The target is a peptidyl-prolyl cis-trans isomerase from Bacteroidales.

Target sequence: MPQVDNTYKLRNQEFLQEYAQKPGVKIMFNGVMYREISKGNGPKPSPKSFVTVHYVGKLINGKVFDQTQKGRPATFRLNELITGWITSLREMPCGSRWEIVIPYNLGYGSRPSGPIKAFSTLIFDITLLDVR

Starting nanobody, numbered sequentially along its chain: QVQLQESGGGLVQAGGSLRLSCTTSGLTDSNYLISWFRQAPGEEREFVGAIVWLTGATDYADSVKGRFTISRDNAKNTFYLQMNSLKTEDTAVYYCAALRWSGARLGQEYDYWGQGTQVTVSS

Computed backbone of the complex, before any changes:
Amino acid sequence: MPQVDNTYKLRNQEFLQEYAQKPGVKIMFNGVMYREISKGNGPKPSPKSFVTVHYVGKLINGKVFDQTQKGRPATFRLNELITGWITSLREMPCGSRWEIVIPYNLGYGSRPSGPIKAFSTLIFDITLLDVR
Amino acid sequence: QVQLQESGGGLVQAGGSLRLSCTTSGLTDSNYLISWFRQAPGEEREFVGAIVWLTGATDYADSVKGRFTISRDNAKNTFYLQMNSLKTEDTAVYYCAALRWSGARLGQEYDYWGQGTQVTVSS
């Protein structure tokens, strides 16, 4: 049976500590961190909203695991998303662009998903284009 | 109408190499995670590796990391599993699978599976 790489888990946790010290970083009640790249002035999503976004997702080593293509944003129902996205989007005025850093317990936790290993800190650049 | 078809399986000696193919049809865009799994007799199906179609990002099970490589040929709608330094433990039926995947969603199950191709590694 393969074992969990405790070194990788620790590096992902250390990234959170380092990111928290960067200028402009804000921390939500559940530990999601973010930095406002640009501010929107539209409505914030509600729990039943659909959100249309452009995003890039990467790991702490800079590897991009997912992204939207230019001109082809994604639309999600808020309730289908990982917890770190839900809590972040509920606070994002439509039109905003945020960098969001998600601790693994608010992402995929101890289970891998696609190219995302267990215990991964997730870093997203999200532009919120529409809220319905 | 989505179909996945594996090919390229066979008998190979330990230390040898083999390349499996997964030919896809009916996938209407590139919003898929394409994965290889394997299952030996009496065992649970085991993740081998995956590639995000759009970005080319890959991940591999620890047991195959450094020996197996996933690649794609978009012109042929085909994904490959290159298997090097094969061991008898790699003997299994190999499956390709596809999932409409996002790195932001929960609860994602593979939607489509191929029929499988047998790989037998002899000592």
């Amino acid at each position: 049976m393969p074992q969990v790489d405790n070194t990788y888990k620790l590096r992902n946790q250390e990234f959170l500590q380092e990111y928290a010290q960067k200028p402009g970083v804000k921390i939500m009640f559940n530990g999601v961190m973010y930095r406002e790249i640009s501010k929107g002035n539209g409505p914030k999503p509600s729990p039943k909203s659909f959100v249309t976004v452009h995003y890039v997702g990467k790991l702490i080593n800079g590897k991009v695991f997912d992204q939207t293509q230019k001109g082809r944003p994604a639309t999600f129902r808020l309730n289908e998303l990982i917890t770190g996205w839900i809590t972040s989007l509920r606070e994002m005025p439509c039109g905003s662009r945020w960098e969001i850093v998600i601790p693994y317990n608010l992402g995929y936790g101890s289970r891998p998903s696609g190219p995302i290993k267990a215990f991964s800190t997730l870093i997203f650049d999200i532009t919120l284009l529409d809220v319905r | 109408q989505v179909q996945l078809q594996e090919s390229g399986g066979g008998l190979v000696q330990a230390g040898g190499s083999l390349r499996l193919s997964c030919t896809t049809s009916g996938l209407t865009d590139s919003n898929y995670l394409i994965s290889w799994f394997r299952q030996a007799p009496g065992e649970e199906r085991e993740f081998v590796g995956a590639i995000v179609w759009l970005t080319g990002a890959t991940d591999y099970a620890d047991s195959v990391k450094g020996r197996f490589t996933i690649s794609r040929d978009n012109a042929k709608n085909t994904f490959y599993l290159q298997m090097n330094s094969l061991k008898t433990e790699d003997t299994a039926v190999y499956y390709c699978a596809a999932l409409r995947w996002s790195g932001a969603r929960l609860g994602q199950e593979y939607d489509y599976w191929g029929q499988g191709t047998q790989v037998t590694v002899s000592s």

Every structure and binding outcome here is predicted by computation rather than measured.

Our first candidate carries W101I+G103S+A104S, and it is predicted to attach less firmly than the starting design. All three changes sit in CDR3. Trp101 normally lies against the target's Phe65, Asp66 and the loop from Ser113 to Ile116, while the backbone of Gly103 and Ala104 hydrogen-bonds to target Asp66, Ile82 and Tyr108. The altered binder cannot be placed reliably, so we cannot assign blame, and the start remains our working design.

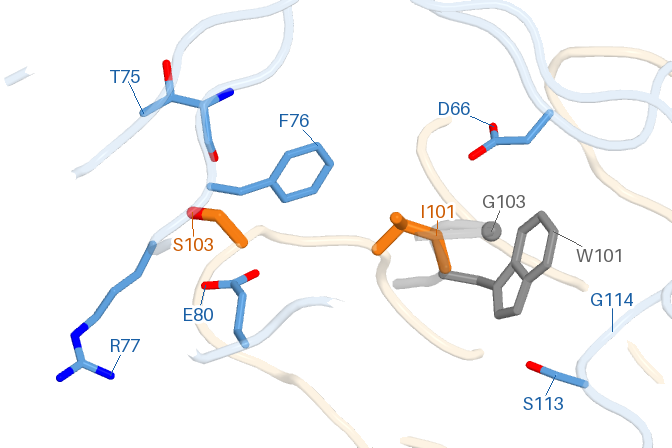
W101I and G103S overlaid on the earlier pose near target Asp66, Phe76 and Ser113, with old side chains gray, new ones orange and target residues blue. Only one of the repeated predictions is pictured each time, with dashes for its possible hydrogen bonds; the description keeps to bonds found in a majority of the models.

With D29F in CDR1, predicted binding goes down against the working design. Asp29 has no steady partner on the target, and the phenylalanine version has no dependable pose, so the contacts offer no explanation.

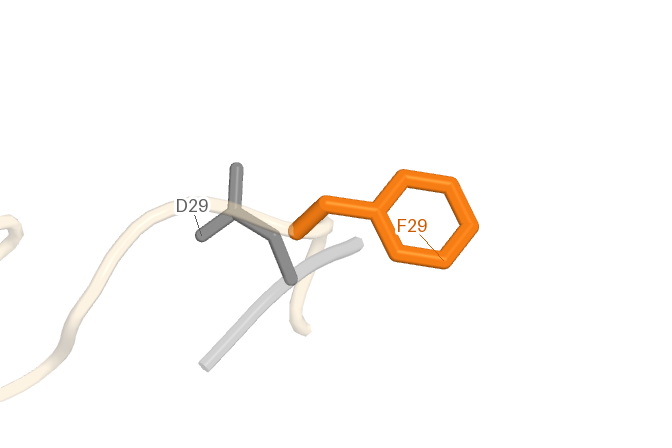
D29F overlaid on the earlier pose, with no target residue close enough to draw.

Relative to the working design, T55V+A104F+R105W seems to disfavor complex formation in the model. Thr55 in CDR2 rests on target Asp66 and Gln67, Ala104 sits against target Trp85, and Arg105 forms a salt bridge with target Glu80. Added bulk and lost charge could both hurt, but no trustworthy complex emerges to show it.

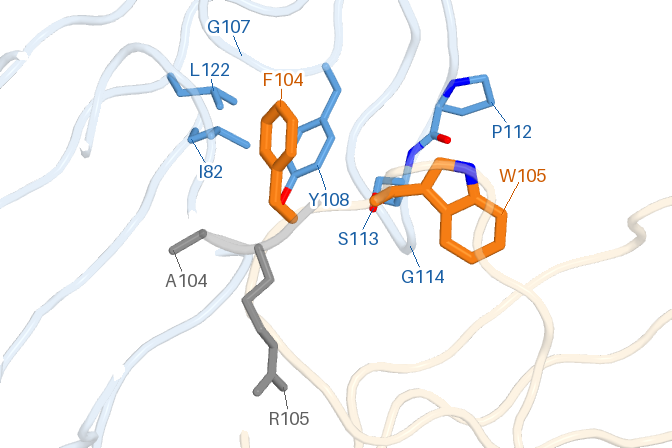
A104F and R105W overlaid on the earlier pose near target Ile82, Tyr108 and Pro112.

Carrying D29F+T55V, the binder is expected to attach more firmly, and this becomes the working design. Phe29 now reaches target Arg72. Val55 trades threonine's hydroxyl for a methyl, keeps its neighbors and adds the target's hydrophobic Val64 and Phe65. Since D29F alone loses ground, the valine appears to make the difference, though we never see it alone.

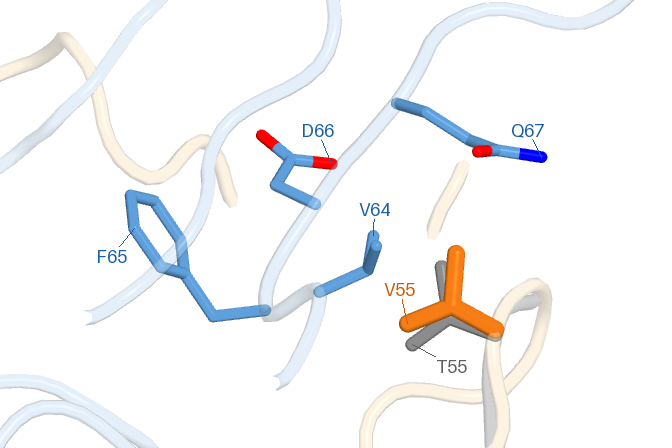
T55V beside target Val64, Phe65, Asp66 and Gln67.

Next is W101N, and computed binding falls far below the working design. The binder no longer settles convincingly on the target. A small polar asparagine probably cannot replace the broad indole ring that covers target Phe65, Pro115 and Ile116.

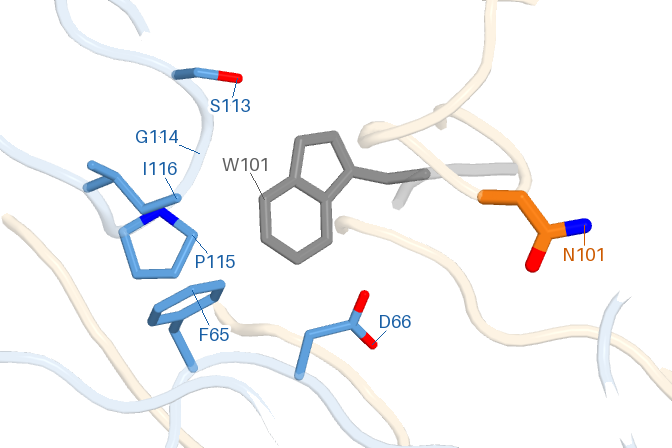
W101N overlaid on the earlier pose near target Phe65, Asp66, Pro115 and Ile116.

Compared with the working design, L99M is predicted to favor complex formation, so we keep it. Neither leucine nor methionine at this CDR3 position touches the target consistently, which leaves the gain unexplained.

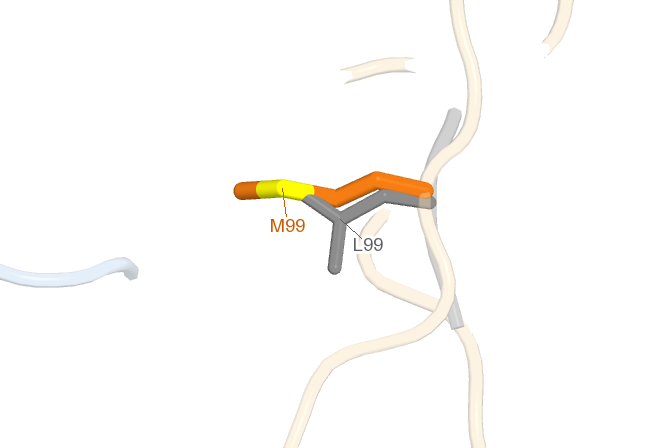
L99M, with no target residue near enough to show.

With W101F+A104I, the binder is predicted to hold on far less firmly. Phenylalanine offers a smaller ring than the tryptophan that meets target Phe65 and Pro115, and cannot make its hydrogen bond to target Ser113. Isoleucine may crowd the spot where alanine meets target Trp85. The pose is uncertain, and either change could be responsible.

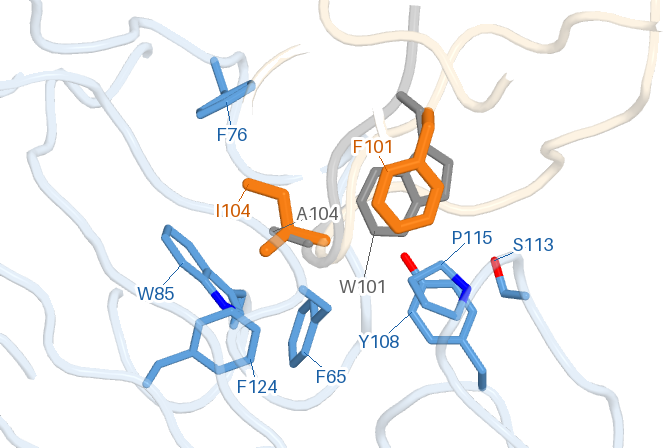
W101F and A104I among target Phe65, Phe76, Trp85, Tyr108 and Pro115.

V52Y in CDR2 sends modelled binding sharply down from the working design. Valine rests against target Pro115, whereas tyrosine yields no reliable placement. The likely reading is that a large ring does not fit here.

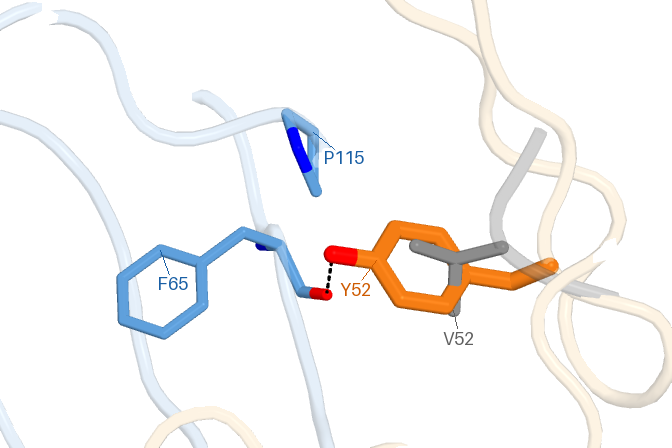
V52Y near target Phe65 and Pro115.

Against the working design, L33F+Q108N seems to strongly disfavor the predicted complex. Leu33 in CDR1 contacts target Gly114, while Gln108 in CDR3 only grazes the target's Tyr108 and Ser113. Crowding by the new ring is plausible, but with paired changes and an unsettled pose, that remains a guess.

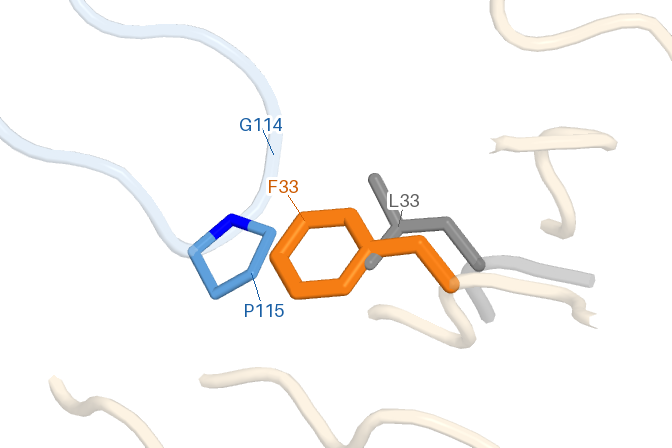
L33F beside target Gly114 and Pro115.

Carrying D59L+D111E, the binder is modelled as attaching more firmly, and both changes go forward. Asp59 in CDR2 merely brushes target Gly114 and Pro115, but leucine settles against the proline, whose nonpolar ring should suit it better than a carboxylate. Position 111 in CDR3 has no steady contact before or after, so leucine is the likelier contributor, though it is not tested alone.

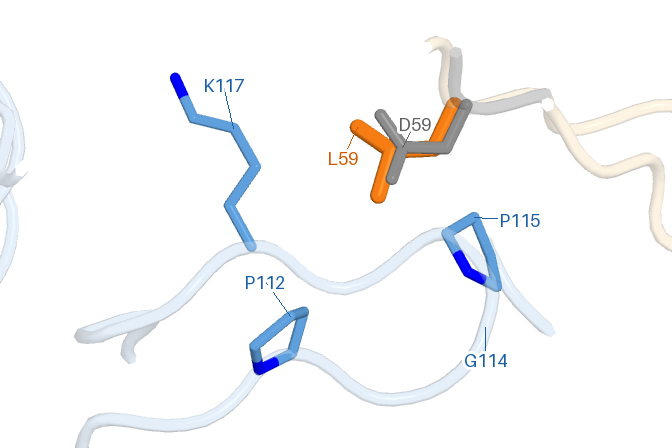
D59L near target Pro112, Gly114, Pro115 and Lys117.

For V55S+G103L, predicted binding is far down on the working design, with no dependable pose. Serine removes the nonpolar surface facing target Val64 and Phe65. Leucine adds bulk where the glycine backbone comes close enough to hydrogen-bond with target Asp66 and Tyr108. Both candidates that replace this glycine lose, suggesting little room, although each carries other changes.

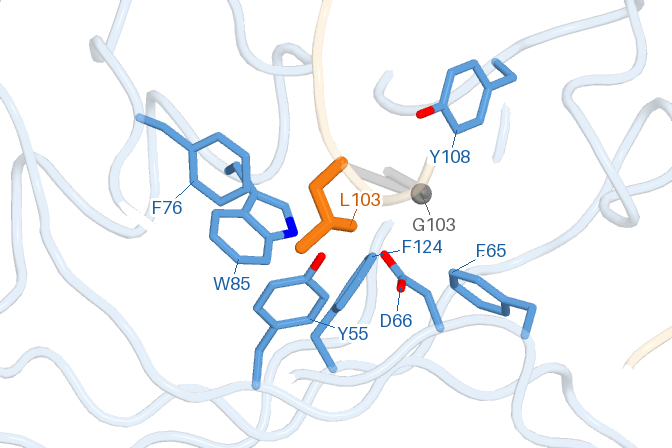
G103L overlaid on the earlier pose among target Tyr55, Asp66, Phe76, Trp85 and Tyr108.

Relative to the working design, S30I+A57E is computed to disfavor complex formation heavily. Glu57 in CDR2 keeps alanine's contact with target Pro115 and even adds a salt bridge to target Lys63. Position 30 in CDR1 stays without a steady partner, and the binder's Leu33 loses target Gly114. Whichever change is at fault, a new salt bridge does not guarantee a better design.

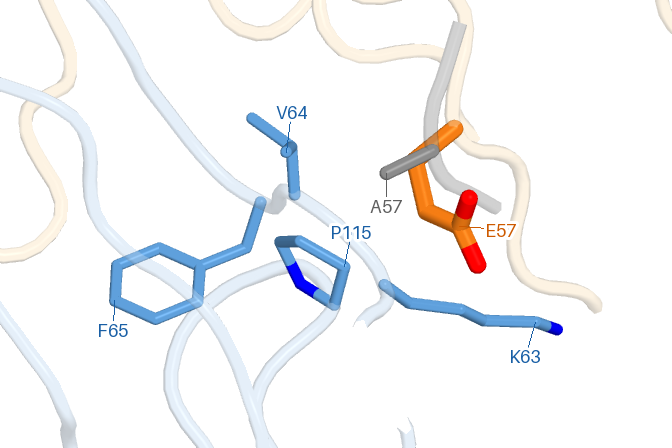
A57E with target Lys63, Val64, Phe65 and Pro115.

With L33V, we get a binder predicted to attach more firmly, and we adopt it. The shorter side chain still reaches target Gly114. Elsewhere, binder Ala104 gains target Phe76 but loses its hydrogen bond to target Tyr108, and binder Val55 loses target Asp66. Perhaps the smaller residue lets the binder seat better, which would fit the earlier loss with phenylalanine here.

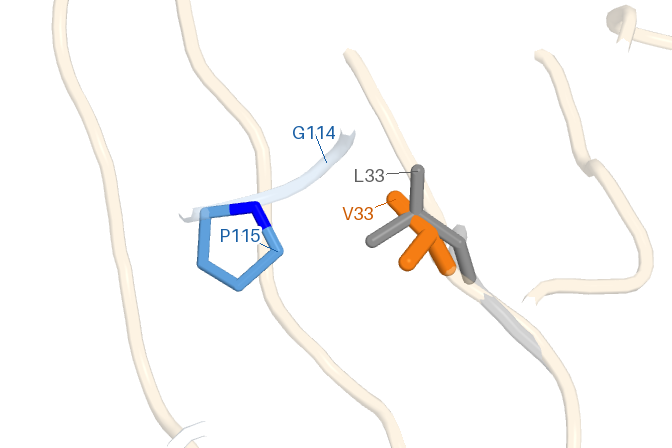
L33V beside target Gly114 and Pro115.

V55T+L59D+L106I takes expected binding far below the working design. Restoring threonine leaves only glancing contact with target Val64 and Gln67, while the restored aspartate still meets target Pro115 and Lys117. In CDR3, Ile106 keeps leucine's backbone hydrogen bond to target Glu80 but loses target Tyr108. Binder Leu54 and Ala57 also let go of target Gln69 and Pro115, respectively, so a loosened CDR2 may be part of the cause.

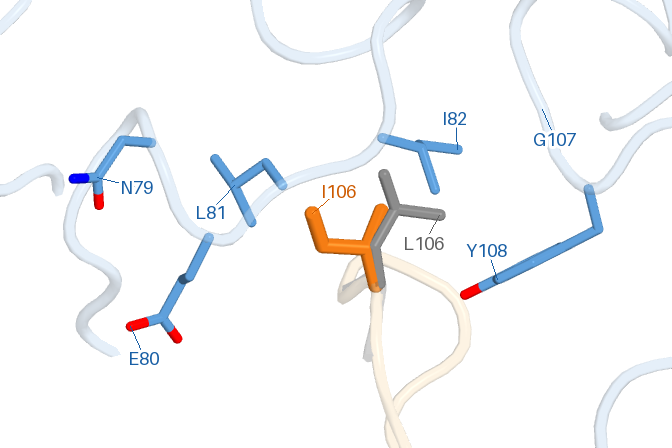
L106I near target Glu80, Leu81, Ile82 and Tyr108.

Compared with the working design, S30N+A57F+L106R seems to favor the computed complex, and all three are kept. Where alanine touches only target Pro115, Phe57 also spreads over the target's Leu59, Lys63, Val64 and Phe65. Arg106 retains the backbone bond to target Glu80, lies along target Leu81 and Ile82, and adds a hydrogen bond to the backbone of target Asn79. Asn30, like serine, just skims target Gln69.

The surroundings shift too. Binder Val33 moves from target Gly114 to Pro115, which binder Ala50 now also touches. Val55 regains target Asp66, and Trp101 releases target Ser113. Positions 57 and 106 both offer plausible gains, but we cannot divide the credit.

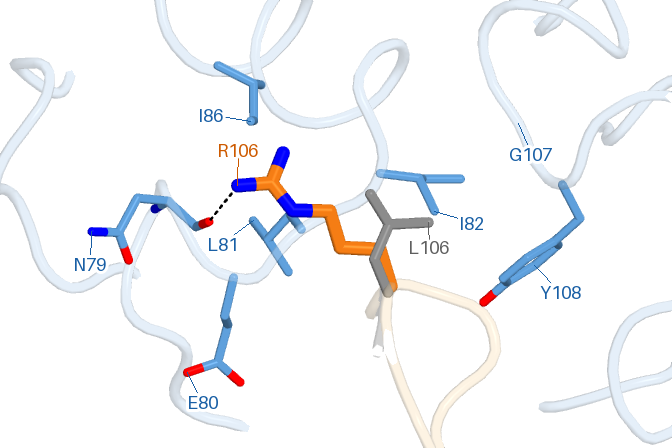
L106R alongside target Asn79, Glu80, Leu81 and Ile82.

Carrying R106K, the binder is expected to attach about as firmly, so arginine stays. Lysine makes the same hydrogen bonds to target Asn79 and Glu80 and still lies along Leu81 and Ile82. Either long, positively charged side chain appears to serve.

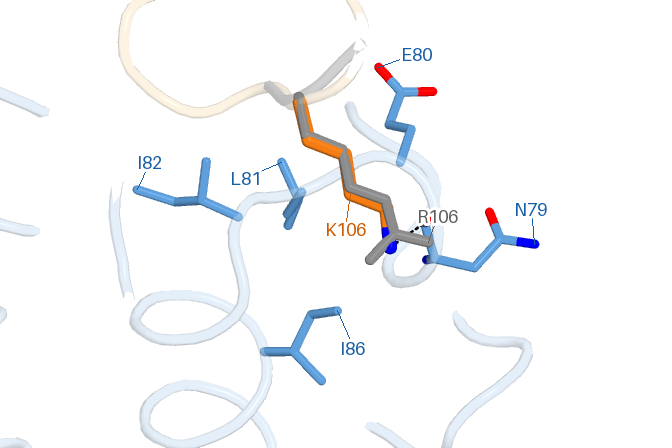
R106K alongside target Asn79, Glu80, Leu81 and Ile82.

The best design overall therefore carries D29F+S30N+L33V+T55V+A57F+D59L+L99M+L106R+D111E. It is predicted to bind far better than the start, with a confidently modelled interface.

Final sequence: QVQLQESGGGLVQAGGSLRLSCTTSGLTFNNYVISWFRQAPGEEREFVGAIVWLVGFTLYADSVKGRFTISRDNAKNTFYLQMNSLKTEDTAVYYCAAMRWSGARRGQEYEYWGQGTQVTVSS

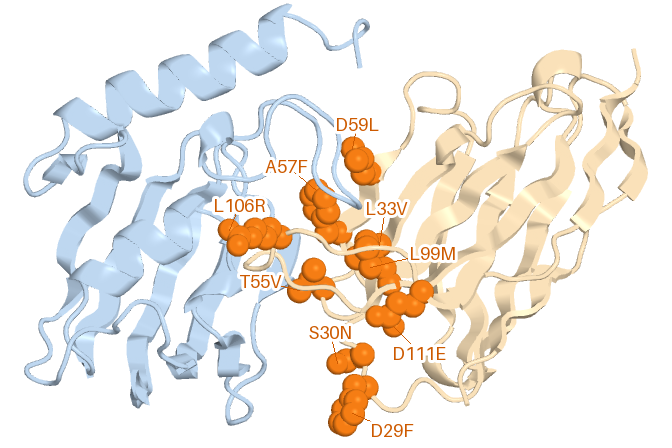
The whole final complex, with the target pale blue, the binder pale orange and side chains that differ from the start as orange spheres.

So what does this target want? The predictions favor preserving the binder's CDR3 core. That means a broad tryptophan at 101 against target Phe65 and Pro115, Ser102 hydrogen-bonding to target Tyr55, small Gly103 and Ala104 making backbone bonds, and Arg105 pairing with target Glu80. At 106, arginine or lysine can reach the backbone of target Asn79.

Around that core, they favor nonpolar side chains of suitable size: Val55 and Phe57 against target Val64 and Phe65, and compact Val33 and Val52, together with Leu59, around target Pro115. The clearest things to avoid are a small polar residue at 101 and a large ring at 52. Combined changes also caution, less decisively, against bulk at 33, 103 or 104, polar residues at 55, and acidic ones at 57 or 59.